An arginine projecting from a helix, immediately beside an aspartate, marked one side of the binding site on the bacterial small ribosomal subunit protein bS16. Further arginines lay on a strand and a loop, and the site also held aromatic and aliphatic side chains. An 88-residue helical minibinder was varied against this surface, each variant being built from and compared with the best design so far, termed the template. All structures and outcomes were computational predictions, and none was tested by experiment.

The target sequence was: MVTIRLTRGGAKKRPFYQIVVADSRSPRDGRFIERIGFFNPLAAGQAERLRLDVAKVDAWVAKGADLSDRVASLVKEARKAA

The starting binder sequence was: SLIRYFKEKLKEAIEVVENTDDYEYIEEVAIIAIAMYLVLEEFGLDGEEIVELLPENVREKFYEVLSELSEETKEILKEQMKEVLANQ

Modelled complex:
Amino acid sequence: MVTIRLTRGGAKKRPFYQIVVADSRSPRDGRFIERIGFFNPLAAGQAERLRLDVAKVDAWVAKGADLSDRVASLVKEARKAA
Amino acid sequence: SLIRYFKEKLKEAIEVVENTDDYEYIEEVAIIAIAMYLVLEEFGLDGEEIVELLPENVREKFYEVLSELSEETKEILKEQMKEVLANQ
């Protein structure tokens, strides 16, 4: 089964999450199919907190992918900001 | 007071995760708390006051993640939290 979830290890030297499409059987911080965004819970000021390709989310969900609960809430946040 | 400010912000995050088993939410709150802890300890303040606020699920994740982080990542977390403080 394919899921969209968070994995640690975003851009180098930035402790934030990548938002990835992965096989749900893969280790959380292991291999993934595609990176579709990032989430930095410590973003401040002008730093970008959330970037998420919502169109890709919709395309994967249409193909049967699940969303983790946290990713589902971030999708809502991304749609509202759009 | 810095400790009071951190406690207030942390309580907001705790309310989101208090009754969940979603490990991603729990880990997110734990990482925020680690950043606060590291800043407090650097300033010579008692970071354990932050740890004492954490529900058991978050506290366990706090120590697990802290043990996994490199010193470089810990420095980055401190720097980011200091920027949060600077932007109020």

The first variant, E72→L + I76→V, altered two residues of binder helix 5 that had no steady contact with the target. This form was predicted to perform far worse than the template. It could not be placed on the target with confidence, and the original contacts offered no explanation for so large a loss.

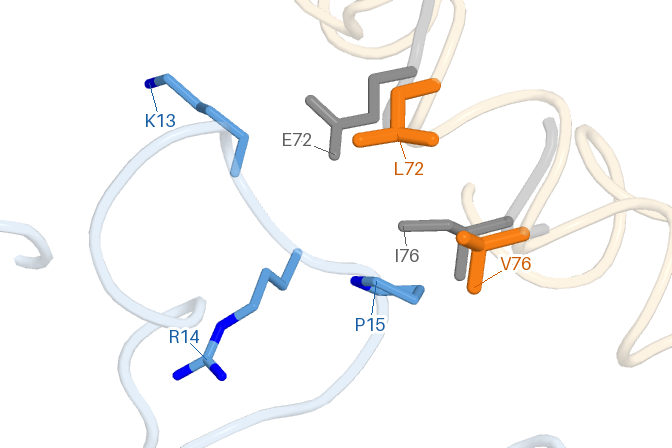
Binder mutations E72→L + I76→V near target K13, R14 and P15, with old side chains in gray, new ones in orange and target residues in blue. Only one of the repeated predictions is pictured each time, with dashes for its possible hydrogen bonds; some don't hold up in repeat predictions, and the text doesn't count them.

In E28→T + Q80→M, the glutamate of binder helix 2 had formed a salt bridge with target R70, the helical arginine, and rested against F39 and P41, while the glutamine of helix 5 had touched target L42. Modelled binding was far worse than that of the template. No reliable pose emerged. Threonine is too short and lacks the charge to preserve the salt bridge, a plausible cause, although the two mutations were not separated.

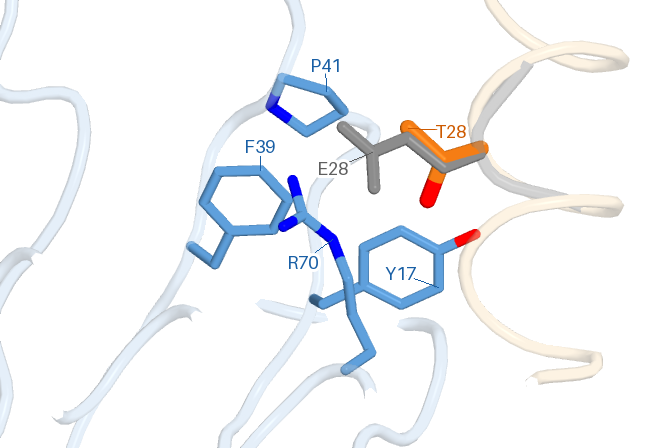
E28→T overlaid on the earlier pose, with target Y17, F39, P41 and R70.

E64→Q + I76→S changed residues in binder helices 4 and 5, neither in regular contact with the target. In sum, the prediction was an improvement, and this variant became the template. The new side chains made no steady contacts either, but binder T73 now lay against target F16, and binder Q80 touched target R14 and hydrogen-bonded to N40. The benefit may therefore have been indirect, arising from how helix 5 settled.

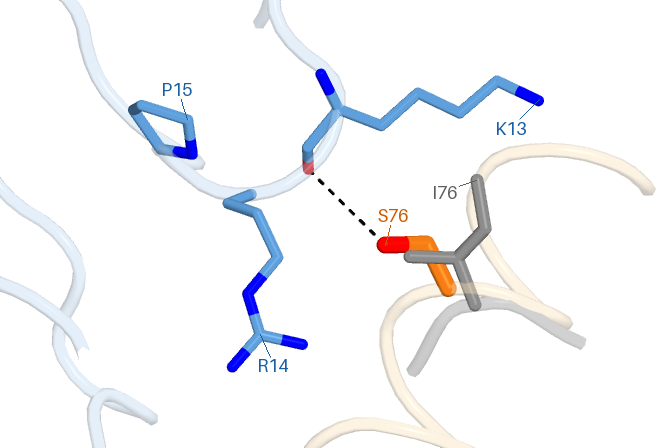
I76→S beside target K13, R14 and P15.

T73→E + N87→H replaced that threonine on target F16, together with a helix 5 asparagine that only grazed target A44 and G45. The pair left predicted affinity about as it was and was not retained. Binder H87 leaned on target G45, whereas E73 gave up the F16 contact. Either the changes offset each other or neither mattered much.

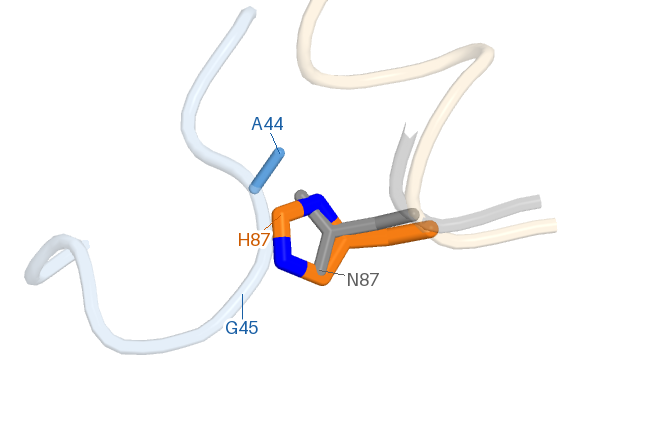
N87→H beside target A44 and G45.

E27→D + E28→T shortened adjacent glutamates in helix 2. Binder E27 had formed salt bridges with target R8 and R28 and a hydrogen bond with Y17, while binder E28 had paired with target R70. The computed effect was strongly unfavorable, with no dependable placement of the binder. Aspartate keeps the charge but has less reach; however, E28→T had already appeared in a large loss, so the cost of E27→D itself remained unknown.

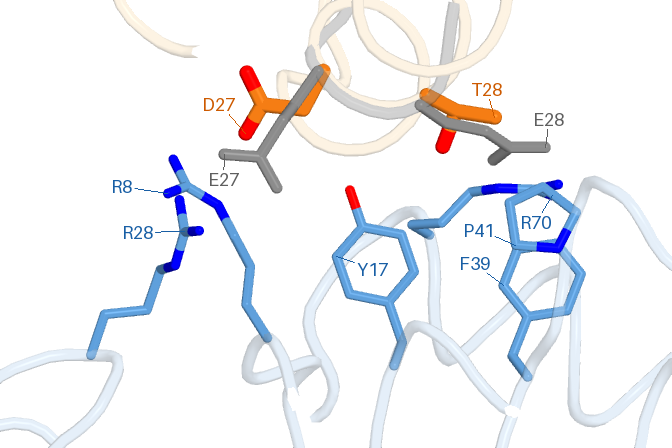
E27→D + E28→T overlaid on the earlier pose, with target R8, Y17, R28 and R70.

In E24→Y + E72→Y, binder E24 of helix 2 had hydrogen-bonded to target S68 and the backbone of L6 while lying against L6 and R70; binder E72 had no steady partner. Against the target, this form was expected to fare far worse than the template. Its bound position was unresolved. A bulky phenol probably could not reproduce the carboxylate's hydrogen bonds, although position 72 had also been mutated in an earlier setback.

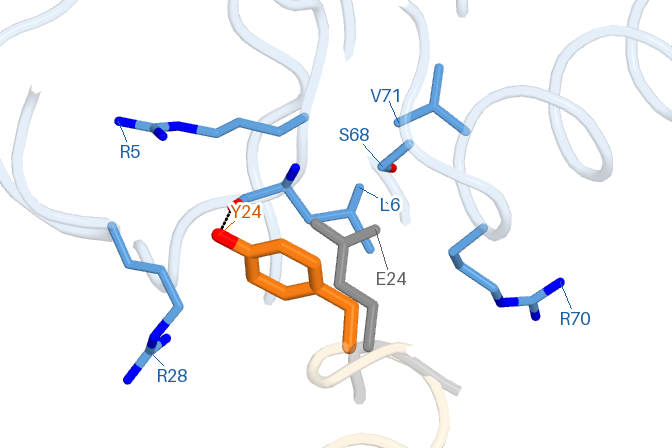
E24→Y among target R5, L6, S68 and R70.

E27→Q + I31→S changed the glutamate bridging target R8 and R28 and, one turn along helix 2, an isoleucine seated against target F16 and Y17. Predicted binding fell far below that of the template, and no trustworthy complex was obtained. Glutamine preserves length without charge, and serine offers aromatic rings little nonpolar surface, so either loss could have been responsible.

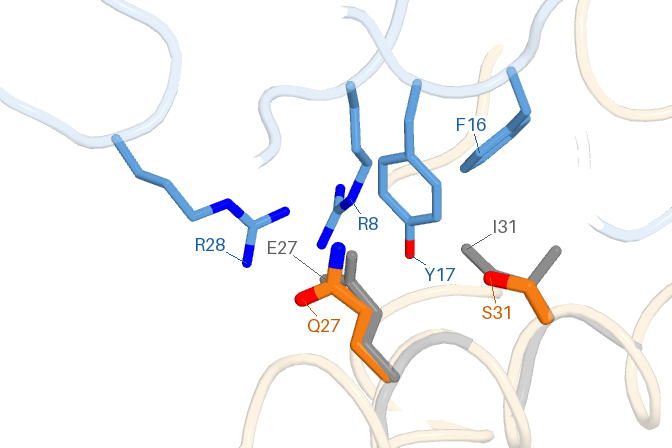
E27→Q + I31→S overlaid on the earlier pose, with target R8, F16, Y17 and R28.

Y5→F + D22→S + T73→E spanned three parts of the binder. Y5 in helix 1 had no steady target contact, and T73 touched target F16. Binder D22, in a loop, hydrogen-bonded to the backbone of target R70 but sat near the similarly charged D69. The computed result was an improvement, and all three mutations entered the template. Binder S22 only brushed target D69 and R70, F5 and E73 had no steady partners, and binder Y25 gained contact with D69. Relief of repulsion between the aspartates was a likely, though not isolated, explanation.

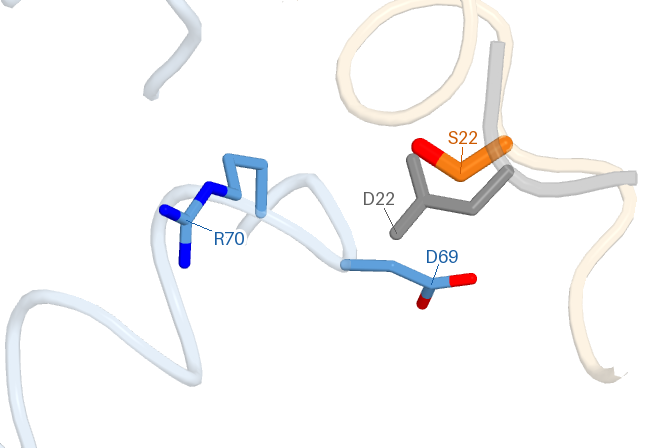
D22→S beside target D69 and R70.

Y25→E + E28→V replaced a helix 2 tyrosine that lay on target D69 and R70 and hydrogen-bonded to S73, along with the glutamate paired with R70. The mutations greatly weakened predicted affinity. Binder E25 kept only the contact with R70, and V28 touched target Y17 and P41 without a salt bridge. Nonpolar contact at position 28 apparently could not make up for the lost polar interactions.

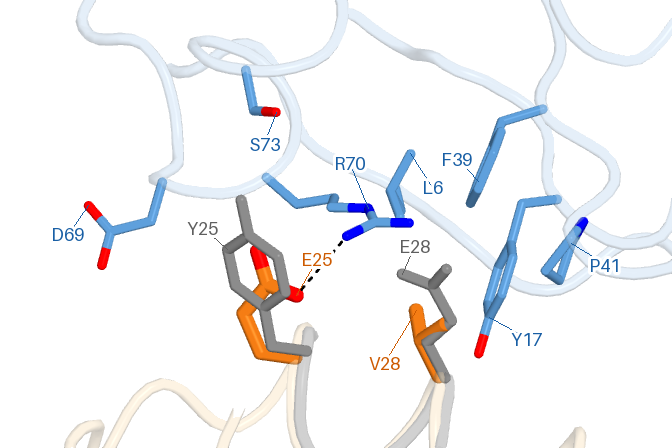
Y25→E + E28→V with target Y17, P41, D69, R70 and S73.

Y25→E + E49→A + Q80→M changed the same tyrosine, a helix 3 glutamate without steady target contact, and the glutamine that engaged target N40 and L42. The modelled effect was unfavorable. Binder E25 again touched only R70, A49 had no partner, and M80 retained L42 but lost the hydrogen bond to N40. A new contact between binder N87 and target A44 did not compensate. The loss was smaller than in the preceding variant, perhaps because binder E28 remained.

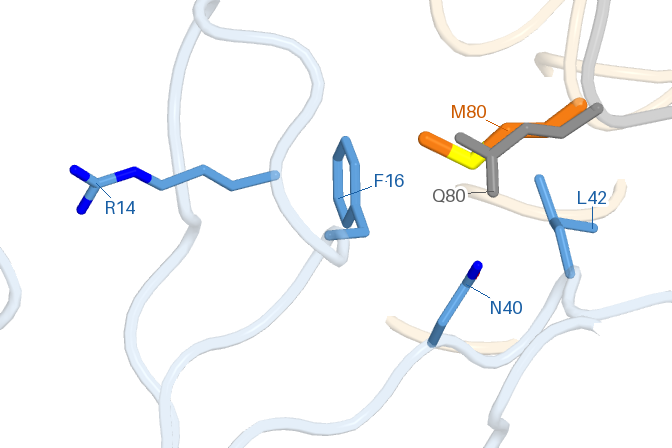
Q80→M among target R14, F16, N40 and L42.

K61→M + L85→V removed a helix 4 lysine lying near target R28 and shortened a helix 5 leucine that had no steady target contact. This form was predicted to perform better than the template and replaced it. Neither new residue engaged the target consistently. The gain plausibly came from withdrawing a positive charge from the neighborhood of an arginine, although a contribution from L85→V could not be excluded.

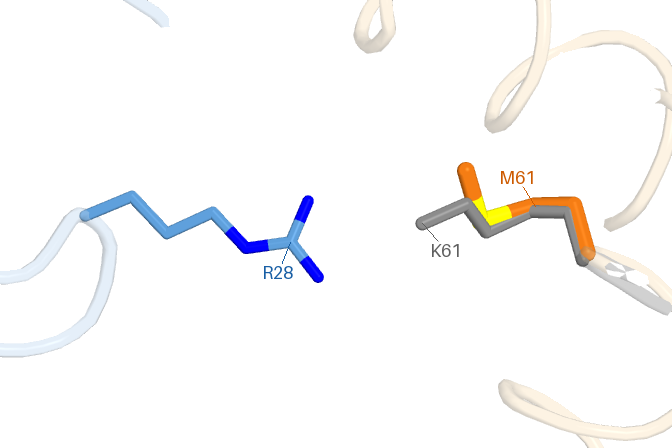
K61→M near target R28.

Y23→E + E24→K altered a helix 2 tyrosine resting on target R28 and the glutamate that hydrogen-bonded to target L6 and S68. Computed binding was far worse than that of the template. Binder E23 had no steady contact, and K24 lay against target D69 and R70 without the former hydrogen bonds. Elsewhere, binder Y25 lost target D69 and S73 and binder E27 no longer packed against R8, while binder I32 and V65 reached target L42 and R8, respectively. Lysine cannot accept hydrogen bonds as glutamate does, and the scattered changes suggested that the binder had shifted.

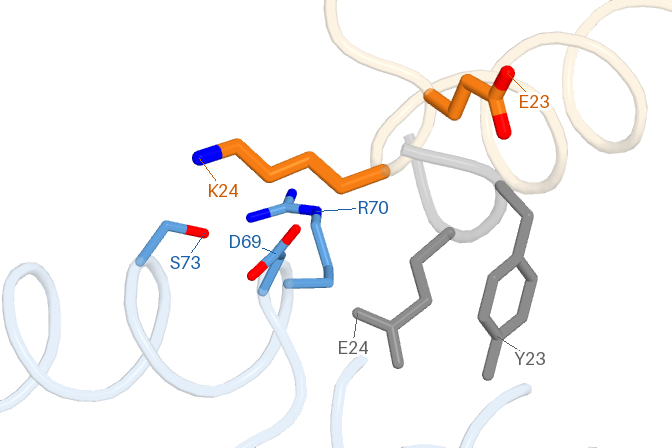
Y23→E + E24→K with target D69, R70 and S73, the old binder overlaid on the new pose.

In I31→F + I32→M + Q64→Y, binder I31 had contacted target F16 and Y17, I32 had skimmed target L42, and Q64 had no regular partner. Overall, the prediction was a large setback. Binder F31 touched target R8 and Y17 but no longer F16, while contacts at the other two positions were unchanged. The ring may have fitted poorly in a space suited to isoleucine.

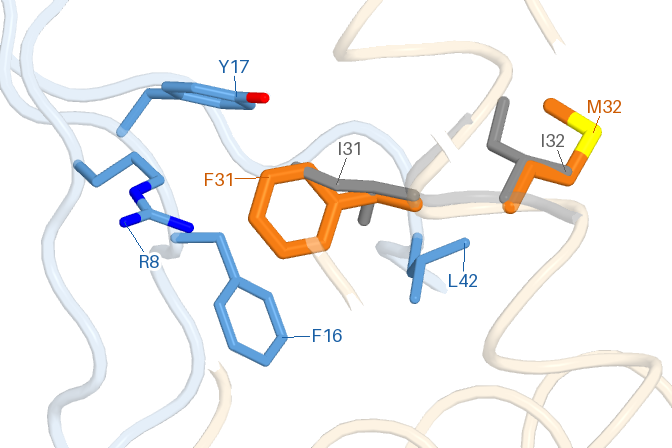
I31→F + I32→M with target R8, F16, Y17 and L42.

E68→W + V84→L replaced a helix 4 glutamate salt-bridged to target R8 and a helix 5 valine touching target A44. The pair sharply reduced expected affinity. Binder W68 lay against R8, and L84 reached target L42 as well as A44, but binder E27 lost its packing against R8. The added nonpolar contact seemed a poor exchange for charge pairing around this arginine.

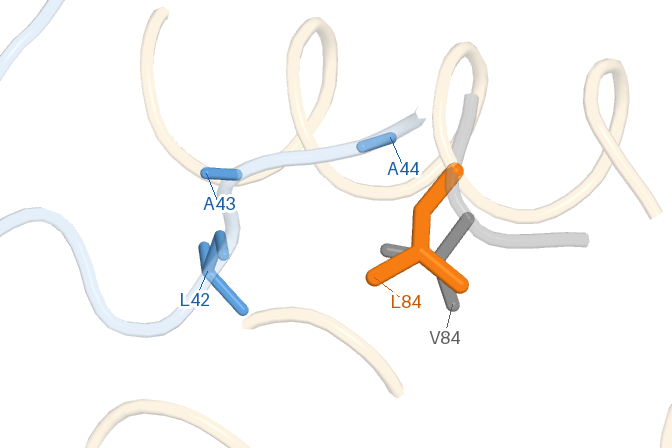
V84→L beside target L42, A43 and A44.

E28→R + L69→V + L77→I reversed the charge facing target R70 and changed two binder leucines: L69, in a loop at the fringe of target R8 and F16, and L77, in helix 5 against target F16 and L42. The predicted effect was highly unfavorable, and no convincing bound arrangement was found. Repulsion between the two arginines was the simplest interpretation, though altered leucine packing may have added to it.

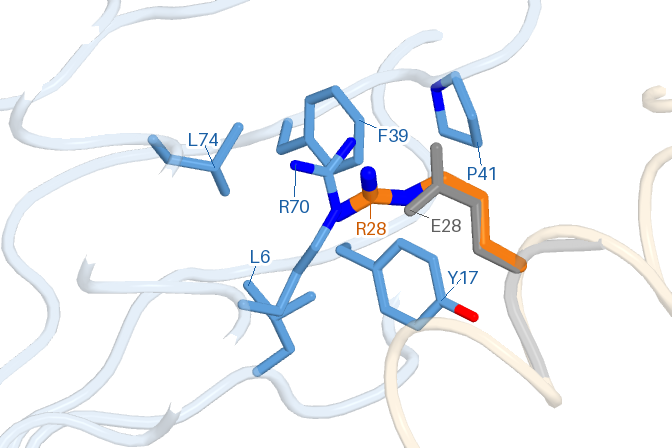
E28→R overlaid on the earlier pose, with target Y17, F39, P41 and R70.

E27→I + E68→F substituted nonpolar residues for both glutamates paired with target R8, of which E27 also engaged target R28 and Y17. Against the target, this form was modelled as far worse than the template. The binder could not be positioned reliably, probably because those arginines had lost their countercharges.

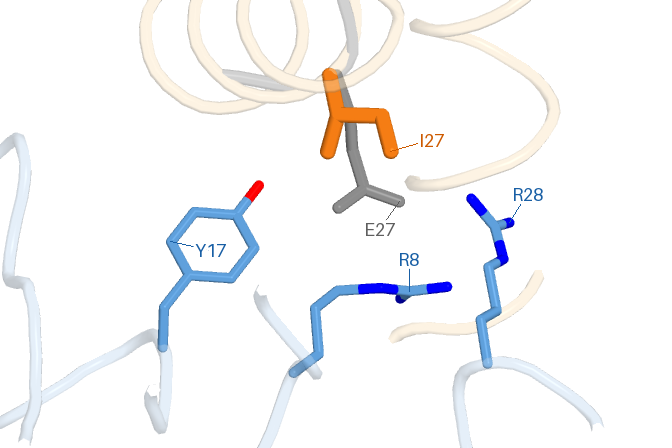
E27→I overlaid on the earlier pose, with target R8, Y17 and R28.

The best design thus carried Y5→F + D22→S + K61→M + E64→Q + T73→E + I76→S + L85→V. Its interface was modelled with confidence, and its predicted binding was far better than that of the starting design.

Its sequence was: SLIRFFKEKLKEAIEVVENTDSYEYIEEVAIIAIAMYLVLEEFGLDGEEIVELLPENVREMFYQVLSELSEEEKESLKEQMKEVVANQ

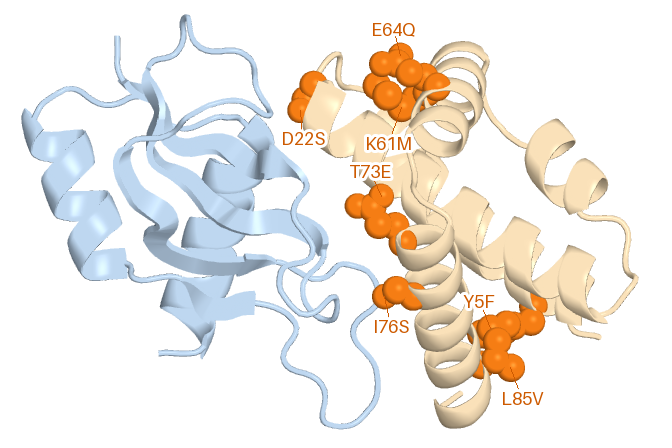
The final complex, with the target in pale blue, the binder in pale orange and side chains differing from the start as orange spheres.

Taken together, the predictions favored a binder that met the target's arginines and hydrogen-bond donors with glutamates: E24 at target S68 and the L6 backbone, E27 at target R8, R28 and Y17, E28 at target R70, and E68 at target R8. Around these, they favored tyrosines at binder positions 23 and 25, against target R28 and R70, and isoleucine at 31, against target F16 and Y17. Binder helix 5 completed the interface with aliphatic L77 and V84 on target F16, L42 and A44, and with Q80, whose amide hydrogen-bonded to target N40.

Every variant that shortened, neutralized or reversed one of the four glutamates was predicted to bind far worse, as were those with serine or phenylalanine at position 31 or a hydrophobic residue at 72. Because mutations always came in groups, these individual preferences remained inferences. The predicted gains came from leaving the central contacts intact and altering their periphery, which included avoiding a negative charge beside target D69 and a positive one beside target R28.